The target is an AA1-like domain-containing protein from Mollisiaceae.

Target sequence: MRFSTISAIALPILSSFALADDTVTVSDLTVRNINSTIYSVSFSVANTTCSASQPTAVVVCGDSPYRFYIEENSLDSYNLTIYEQTGVAVGLYKEQEVSTICRAGPTGATDYVCQSFSNSTFTLTFDGQ

Starting minibinder sequence: DEEYEAVLKAVEEAMKRAKGKPGLEYYFPNGKPKKLSYEEFLRLYRENPEFRKSGVELYIVAQ

Structure prediction before any mutation:
Amino acid sequence: MRFSTISAIALPILSSFALADDTVTVSDLTVRNINSTIYSVSFSVANTTCSASQPTAVVVCGDSPYRFYIEENSLDSYNLTIYEQTGVAVGLYKEQEVSTICRAGPTGATDYVCQSFSNSTFTLTFDGQ
Amino acid sequence: DEEYEAVLKAVEEAMKRAKGKPGLEYYFPNGKPKKLSYEEFLRLYRENPEFRKSGVELYIVAQ
Repeated sequence: MRFSTISAIALPILSSFALADDTVTVSDLTVRNINSTIYSVSFSVANTTCSASQPTAVVVCGDSPYRFYIEENSLDSYNLTIYEQTGVAVGLYKEQEVSTICRAGPTGATDYVCQSFSNSTFTLTFDGQ
Repeated sequence: DEEYEAVLKAVEEAMKRAKGKPGLEYYFPNGKPKKLSYEEFLRLYRENPEFRKSGVELYIVAQ
């Protein structure tokens, strides 16, 4: 707690997310794959939507501490790496393989929309224990 | 330099938690991630002022 001046009143509940483990949920991965190239991607991490067009590098998710990198293993399987920035230029990461089911996309024979299952979420634990 | 010391401390703490087998990823702005051992990263980070000024971000494997 470096620069926070918070009231020292007996309200320990105000730090309730410090009582939960540092765990986030990743859900709703959707990848549009055209000619074996990731054309676009979206997913949710915690309450943040991460998305990008043609993501060939690490992408910052809006104003959040989250970043991601995605690579295709096969049409229906993607390696998704989630980064969480925890300090200046420093953070934690975890890589997860995500399985998808693909359907024909709107623009032709090599265009696919691949989605994780509706109940297929995974969690990342960001603690040093 | 405060950032320098903070990065060194973060890597050293990660090495302690991982019991000698830590891994990290780093990337430059608009770059792909690269993997490196903690020891190799520390050598690069200490020896290379341009690396430190590049906007590199360092990430340590979570559970």

All structures and binding effects described here were predicted by computation, and none should be taken as an experimental result.

The first design combined Tyr27Phe and Val61Pro in two binder strands, and predicted affinity rose. Phe27 lay against target Val58 and Tyr83 as the tyrosine had, suggesting that the hydroxyl was dispensable, and Pro61 kept the valine's contact with target Tyr93. Elsewhere, the backbone of binder Gly23 gained a hydrogen bond to target Tyr93, and binder Arg17 reached target Gln129. Neither substitution could be credited alone. Both entered the parent sequence, the best so far, on which each new design was built and against which it was judged.

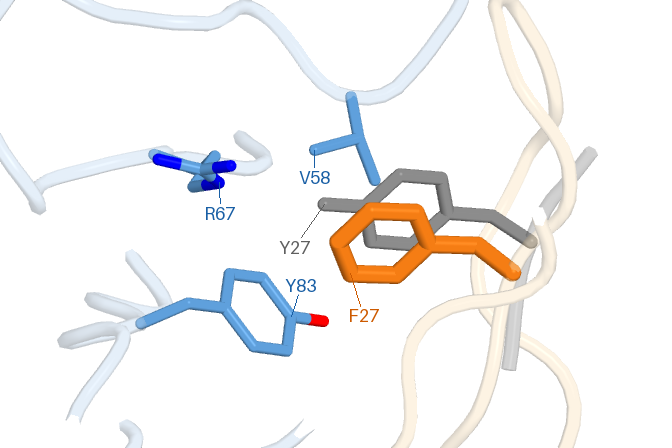
Tyr27Phe beside target Val58, Arg67 and Tyr83, with the old side chain in gray, the new one in orange and target residues in blue. Throughout, dashed lines are the polar contacts of just the one model drawn; a bond that most other predictions lack is treated as absent in the text.

Arg17His, in the binder's first helix, left predicted affinity about the same. Arginine had hydrogen-bonded to the backbone of target Gly128 and touched Gln129, whereas histidine rested on target Phe126. Either the exchange was even or these contacts mattered little. Arg17 stayed.

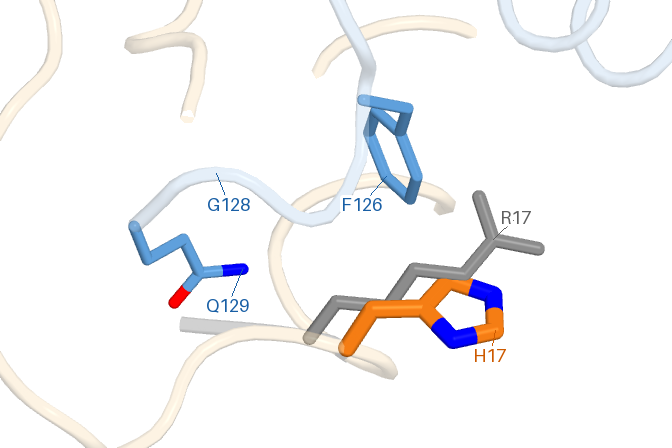
Arg17His with target Phe126, Gly128 and Gln129.

Leu8Val and Gly23Glu together were expected to enhance affinity, and both joined the parent sequence. Neither leucine nor valine at helix position 8 had a lasting contact with the target, and loop residue 23 kept its backbone hydrogen bond to target Tyr93. The contacts therefore did not explain the gain, which may have arisen within the binder's own fold.

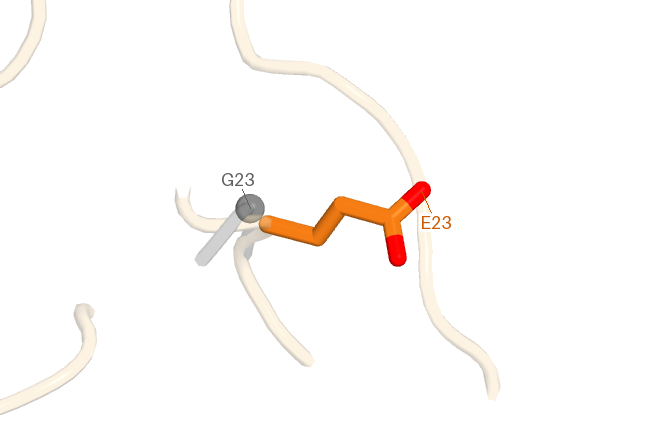
Gly23Glu, with no target residue near enough to be drawn.

The design carrying Ala10Leu and Glu25Val scored below the parent sequence and was dropped. In the helix, Leu10 kept alanine's contact with target Val90 and added target Ala18, while binder Glu3 left target Val88 and Ala89. In the first strand, Val25 still touched target Tyr83 and Tyr93 but could not make glutamate's hydrogen bond to Tyr83. That bond may have been worth more than relief from the nearby negative charge of target Glu95, although the leucine could also have been responsible.

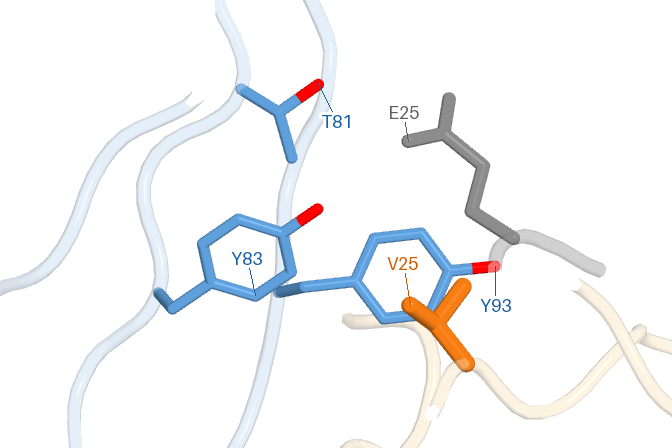
Glu25Val with target Thr81, Tyr83 and Tyr93.

Ala10Lys on its own was predicted to be harmful. Alanine's methyl group had sat against target Val90, but lysine lost that contact and only grazed target Thr86. A long, charged side chain was probably a poor partner for this nonpolar spot, and alanine was retained.

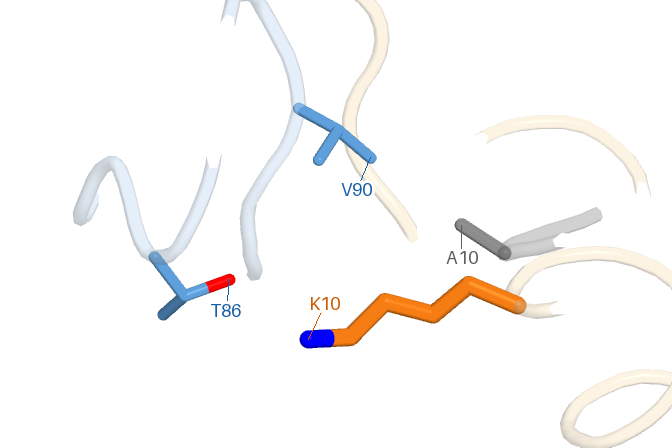
Ala10Lys with target Thr86 and Val90.

With Phe27Gly and Pro33Trp, predicted affinity fell sharply, and neither was kept. The ring of Phe27 had covered target Val58, Arg67 and Tyr83, and glycine held none of them. In the binder loop, Trp33 kept proline's contact with target Val58 but exchanged Tyr69 for Tyr83. Removing the ring, and loosening its strand with a flexible glycine, was a likely cause, though the bulky tryptophan may have contributed.

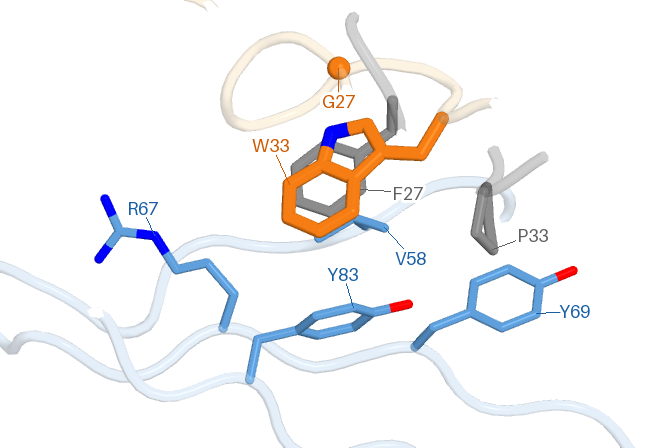
Pro33Trp and Phe27Gly with target Val58, Arg67, Tyr69 and Tyr83.

The pair Ala6Ser and Pro33Leu was predicted to be harmless but brought no gain, so the parent sequence stood. Helix residue 6 only brushed target Val88 and Val90 in either form. Leu33 touched target Val58 and Tyr69 just as proline had, suggesting that another moderately sized nonpolar residue could do the same job.

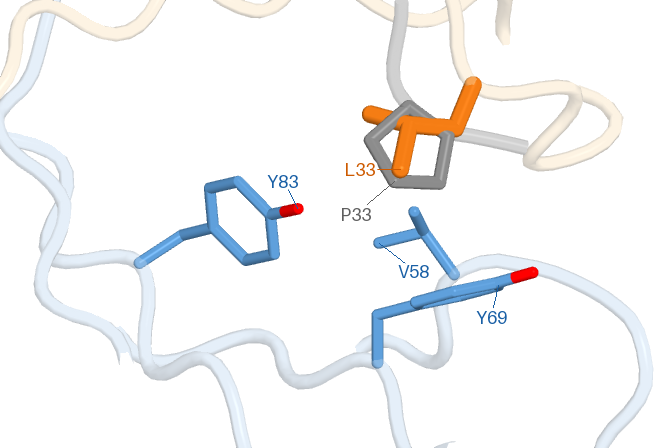
Pro33Leu with target Val58, Tyr69 and Tyr83.

Next came Phe28Ile, which raised predicted affinity and was carried forward. This loop residue made no persistent target contact before or after, so the contacts offered no explanation. Isoleucine may have helped the binder position the neighboring Phe27.

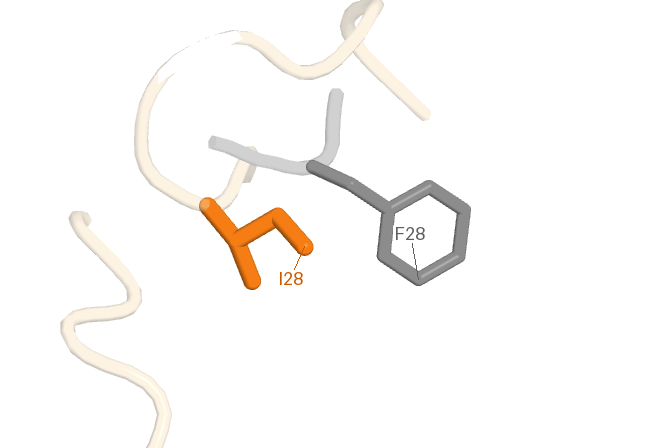
Phe28Ile, with no target residue within drawing range.

Combining Leu24Gln with Asn30Gly was expected to reduce affinity greatly, and the pair was discarded. Strand residue 24 skimmed target Tyr93, and loop residue 30 skimmed target Ala57, both before and after. Binder Lys32 lost target Tyr69, while binder Leu58 gained target Val90. These small changes hardly accounted for the drop. A polar residue in place of leucine, or a more flexible loop, may have unsettled the binder's fold.

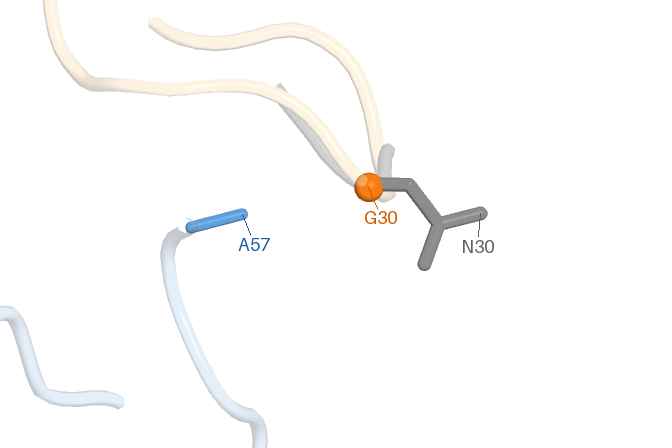
Asn30Gly beside target Ala57.

Predicted affinity fell with Ala10Ser and Lys32Tyr, which were also set aside. Ser10 left target Val90 for Val88, hydrogen-bonding to its backbone, and binder Glu3 lost target Val88 and Ala89. In the loop, Tyr32 lay against target Tyr69 as lysine had. As with Lys10, a polar residue had given up Val90, although here the tyrosine's share of the loss was unknown.

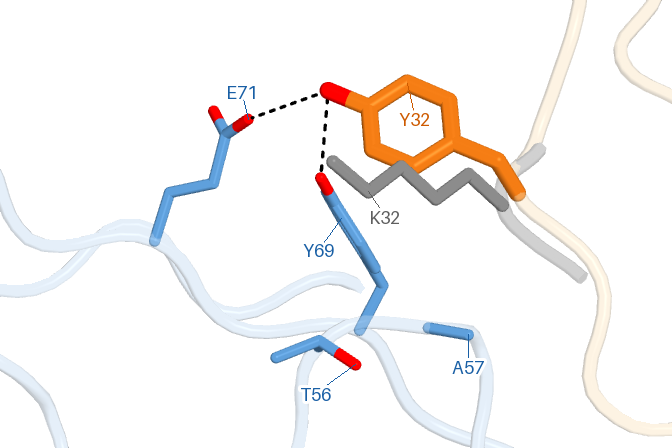
Lys32Tyr with target Thr56, Ala57, Tyr69 and Glu71.

A design with Glu25Tyr and Pro33Arg scored below the parent sequence and was not pursued. Arg33 kept target Val58 and Tyr69, adding a salt bridge to target Glu71 and a hydrogen bond to Tyr83. However, Tyr25 lost all of glutamate's contacts, including its own bond to target Tyr83, and the binder shifted on the target. The new polar pairings apparently did not make up for what was lost.

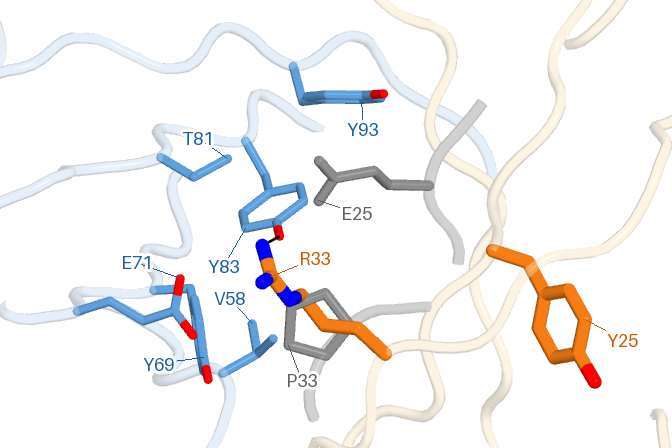
Pro33Arg and Glu25Tyr with target Val58, Tyr69, Glu71, Tyr83 and Tyr93.

Ala10Ile made no appreciable difference to predicted affinity, so alanine remained. Isoleucine preserved the contact with target Val90, consistent with a preference for a nonpolar residue here, but its extra bulk brought no net benefit. Binder Glu3 lost target Ala89 and binder Lys32 lost target Tyr69, which suggested that these contacts were not essential.

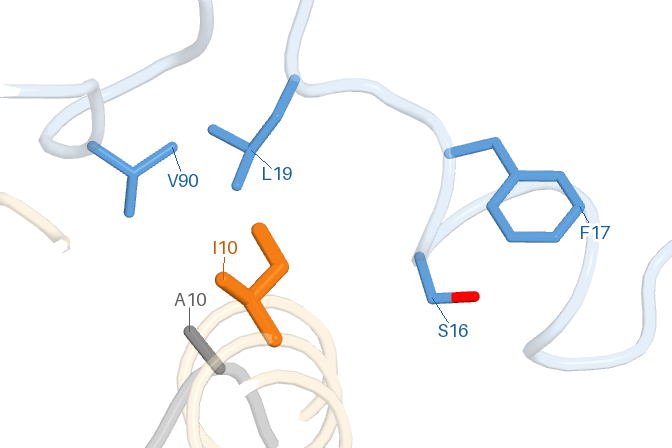
Ala10Ile with target Ser16, Phe17, Leu19 and Val90.

Glu25Phe with Pro61Met was predicted to be very harmful and was rejected. Both new side chains touched target Tyr93, like their predecessors, but Phe25 lost the hydrogen bond and packing with target Tyr83. Binder Glu23 also lost its backbone bond to target Tyr93, and binder Ile60 lost target Leu92. Every replacement of Glu25 so far had broken its bond to Tyr83 and fared worse, but each came with a second substitution, so the link remained an inference.

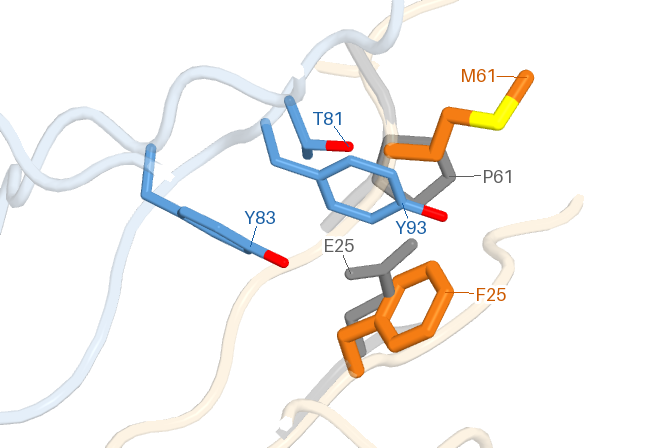
Glu25Phe and Pro61Met with target Thr81, Tyr83 and Tyr93.

Glu23Met scored level with the parent sequence and was not adopted. The hydrogen bond to target Tyr93 survived, as was reasonable for a bond made by the backbone. The negative charge at binder position 23 thus appeared unnecessary.

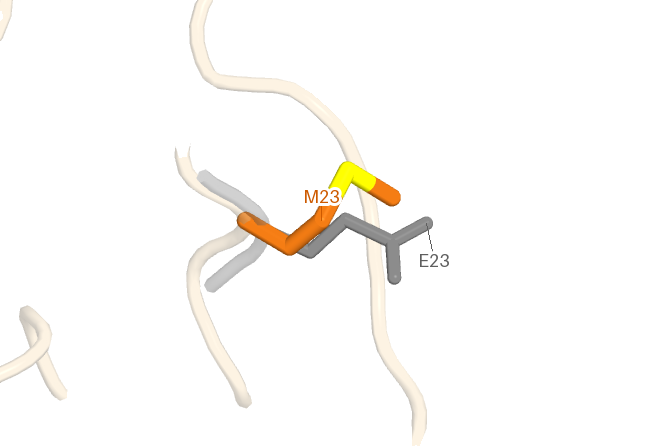
Glu23Met, with no target residue close enough to appear.

Ile60Val, in the binder's third strand, caused a large fall in predicted affinity. Valine kept the backbone hydrogen bonds to target Gly91 and Tyr93 but, being one carbon shorter, no longer reached target Leu92. Binder Glu3 also lost target Ala89. Strand pairing alone seemed insufficient without close nonpolar packing beside it, and Ile60 was kept.

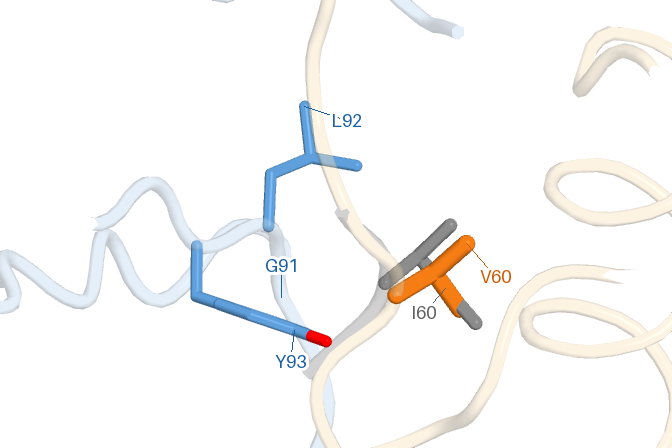
Ile60Val with target Gly91, Leu92 and Tyr93.

Glu23Gln and Gln63Arg together left predicted affinity essentially unchanged, and neither was taken up. Gln23 kept the backbone bond to target Tyr93. At the binder's C-terminus, glutamine had simply touched target Asp127, while arginine added a salt bridge to it and backbone hydrogen bonds to target Lys94 and Thr125. Three other binder residues gained contact with target Phe126. The additions may have counted for little because chain ends tend to be mobile and exposed to water.

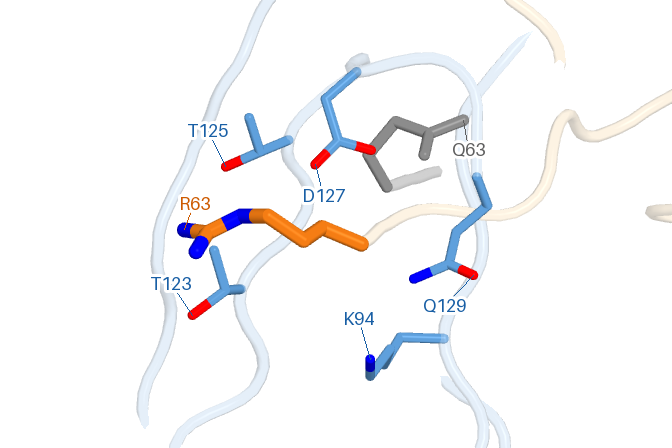
Gln63Arg with target Lys94, Thr123, Thr125, Asp127 and Gln129.

Tyr59Leu was expected to reduce affinity severely, so the tyrosine stayed. From the binder's third strand, Tyr59 had hydrogen-bonded to target Arg67 and nestled against Tyr83, Glu84, Gly91, Leu92 and Tyr93. Leucine kept only Tyr83, Gly91 and Tyr93, and binder Glu25 lost its packing against target Tyr83. This site probably needed the broad ring, its hydroxyl, or both.

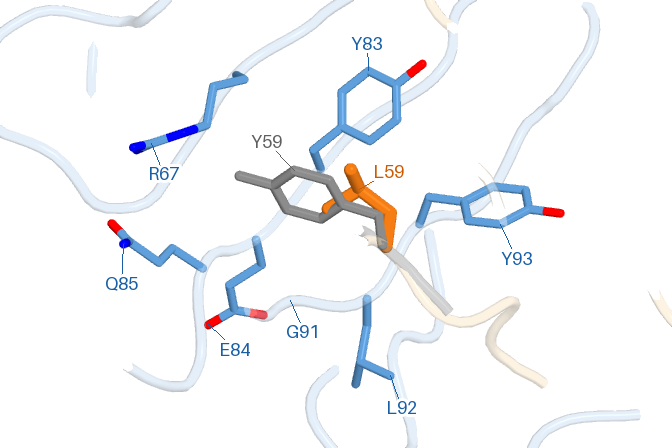
Tyr59Leu with target Arg67, Tyr83, Glu84, Gly91, Leu92 and Tyr93.

The best design overall carried Leu8Val, Gly23Glu, Tyr27Phe, Phe28Ile and Val61Pro. It scored far above the starting minibinder, and its interface was predicted with confidence.

Final sequence: DEEYEAVVKAVEEAMKRAKGKPELEYFIPNGKPKKLSYEEFLRLYRENPEFRKSGVELYIPAQ

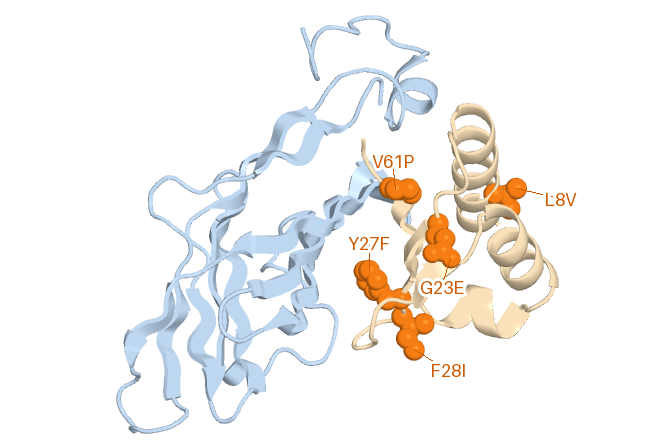
The final complex, with the target in pale blue, the binder in pale orange and side chains that differ from the start as orange spheres.

For this target, the predictions favored a binder strand that paired, through the backbones of Leu58, Ile60 and Ala62, with target Ala89, Gly91 and Tyr93. The clearest side-chain preferences lay on that strand: tyrosine at 59, facing target Arg67 and Tyr83, and isoleucine at 60, long enough to reach target Leu92. Paired substitutions gave less certain support for an aromatic ring at binder position 27, over target Val58 and Tyr83, and for glutamate at 25, bonded to Tyr83. A nonpolar residue suited binder position 10 against target Val90, and proline or leucine suited 33 against target Val58 and Tyr69. Salt bridges from binder Lys35 to target Glu95 and binder Glu57 to target Arg67 were present but never tested.

Binder positions 17, 23 and 63 tolerated the changes tried, while the gain from Ile28 showed that a residue without target contacts could still matter. The predictions argued against shrinking residues 59 or 60, placing lysine at 10, or combining Gln24 with Gly30, and more tentatively against removing the ring at 27 or replacing Glu25. They favored preserving the close packing around the paired strand over adding salt bridges at its margins.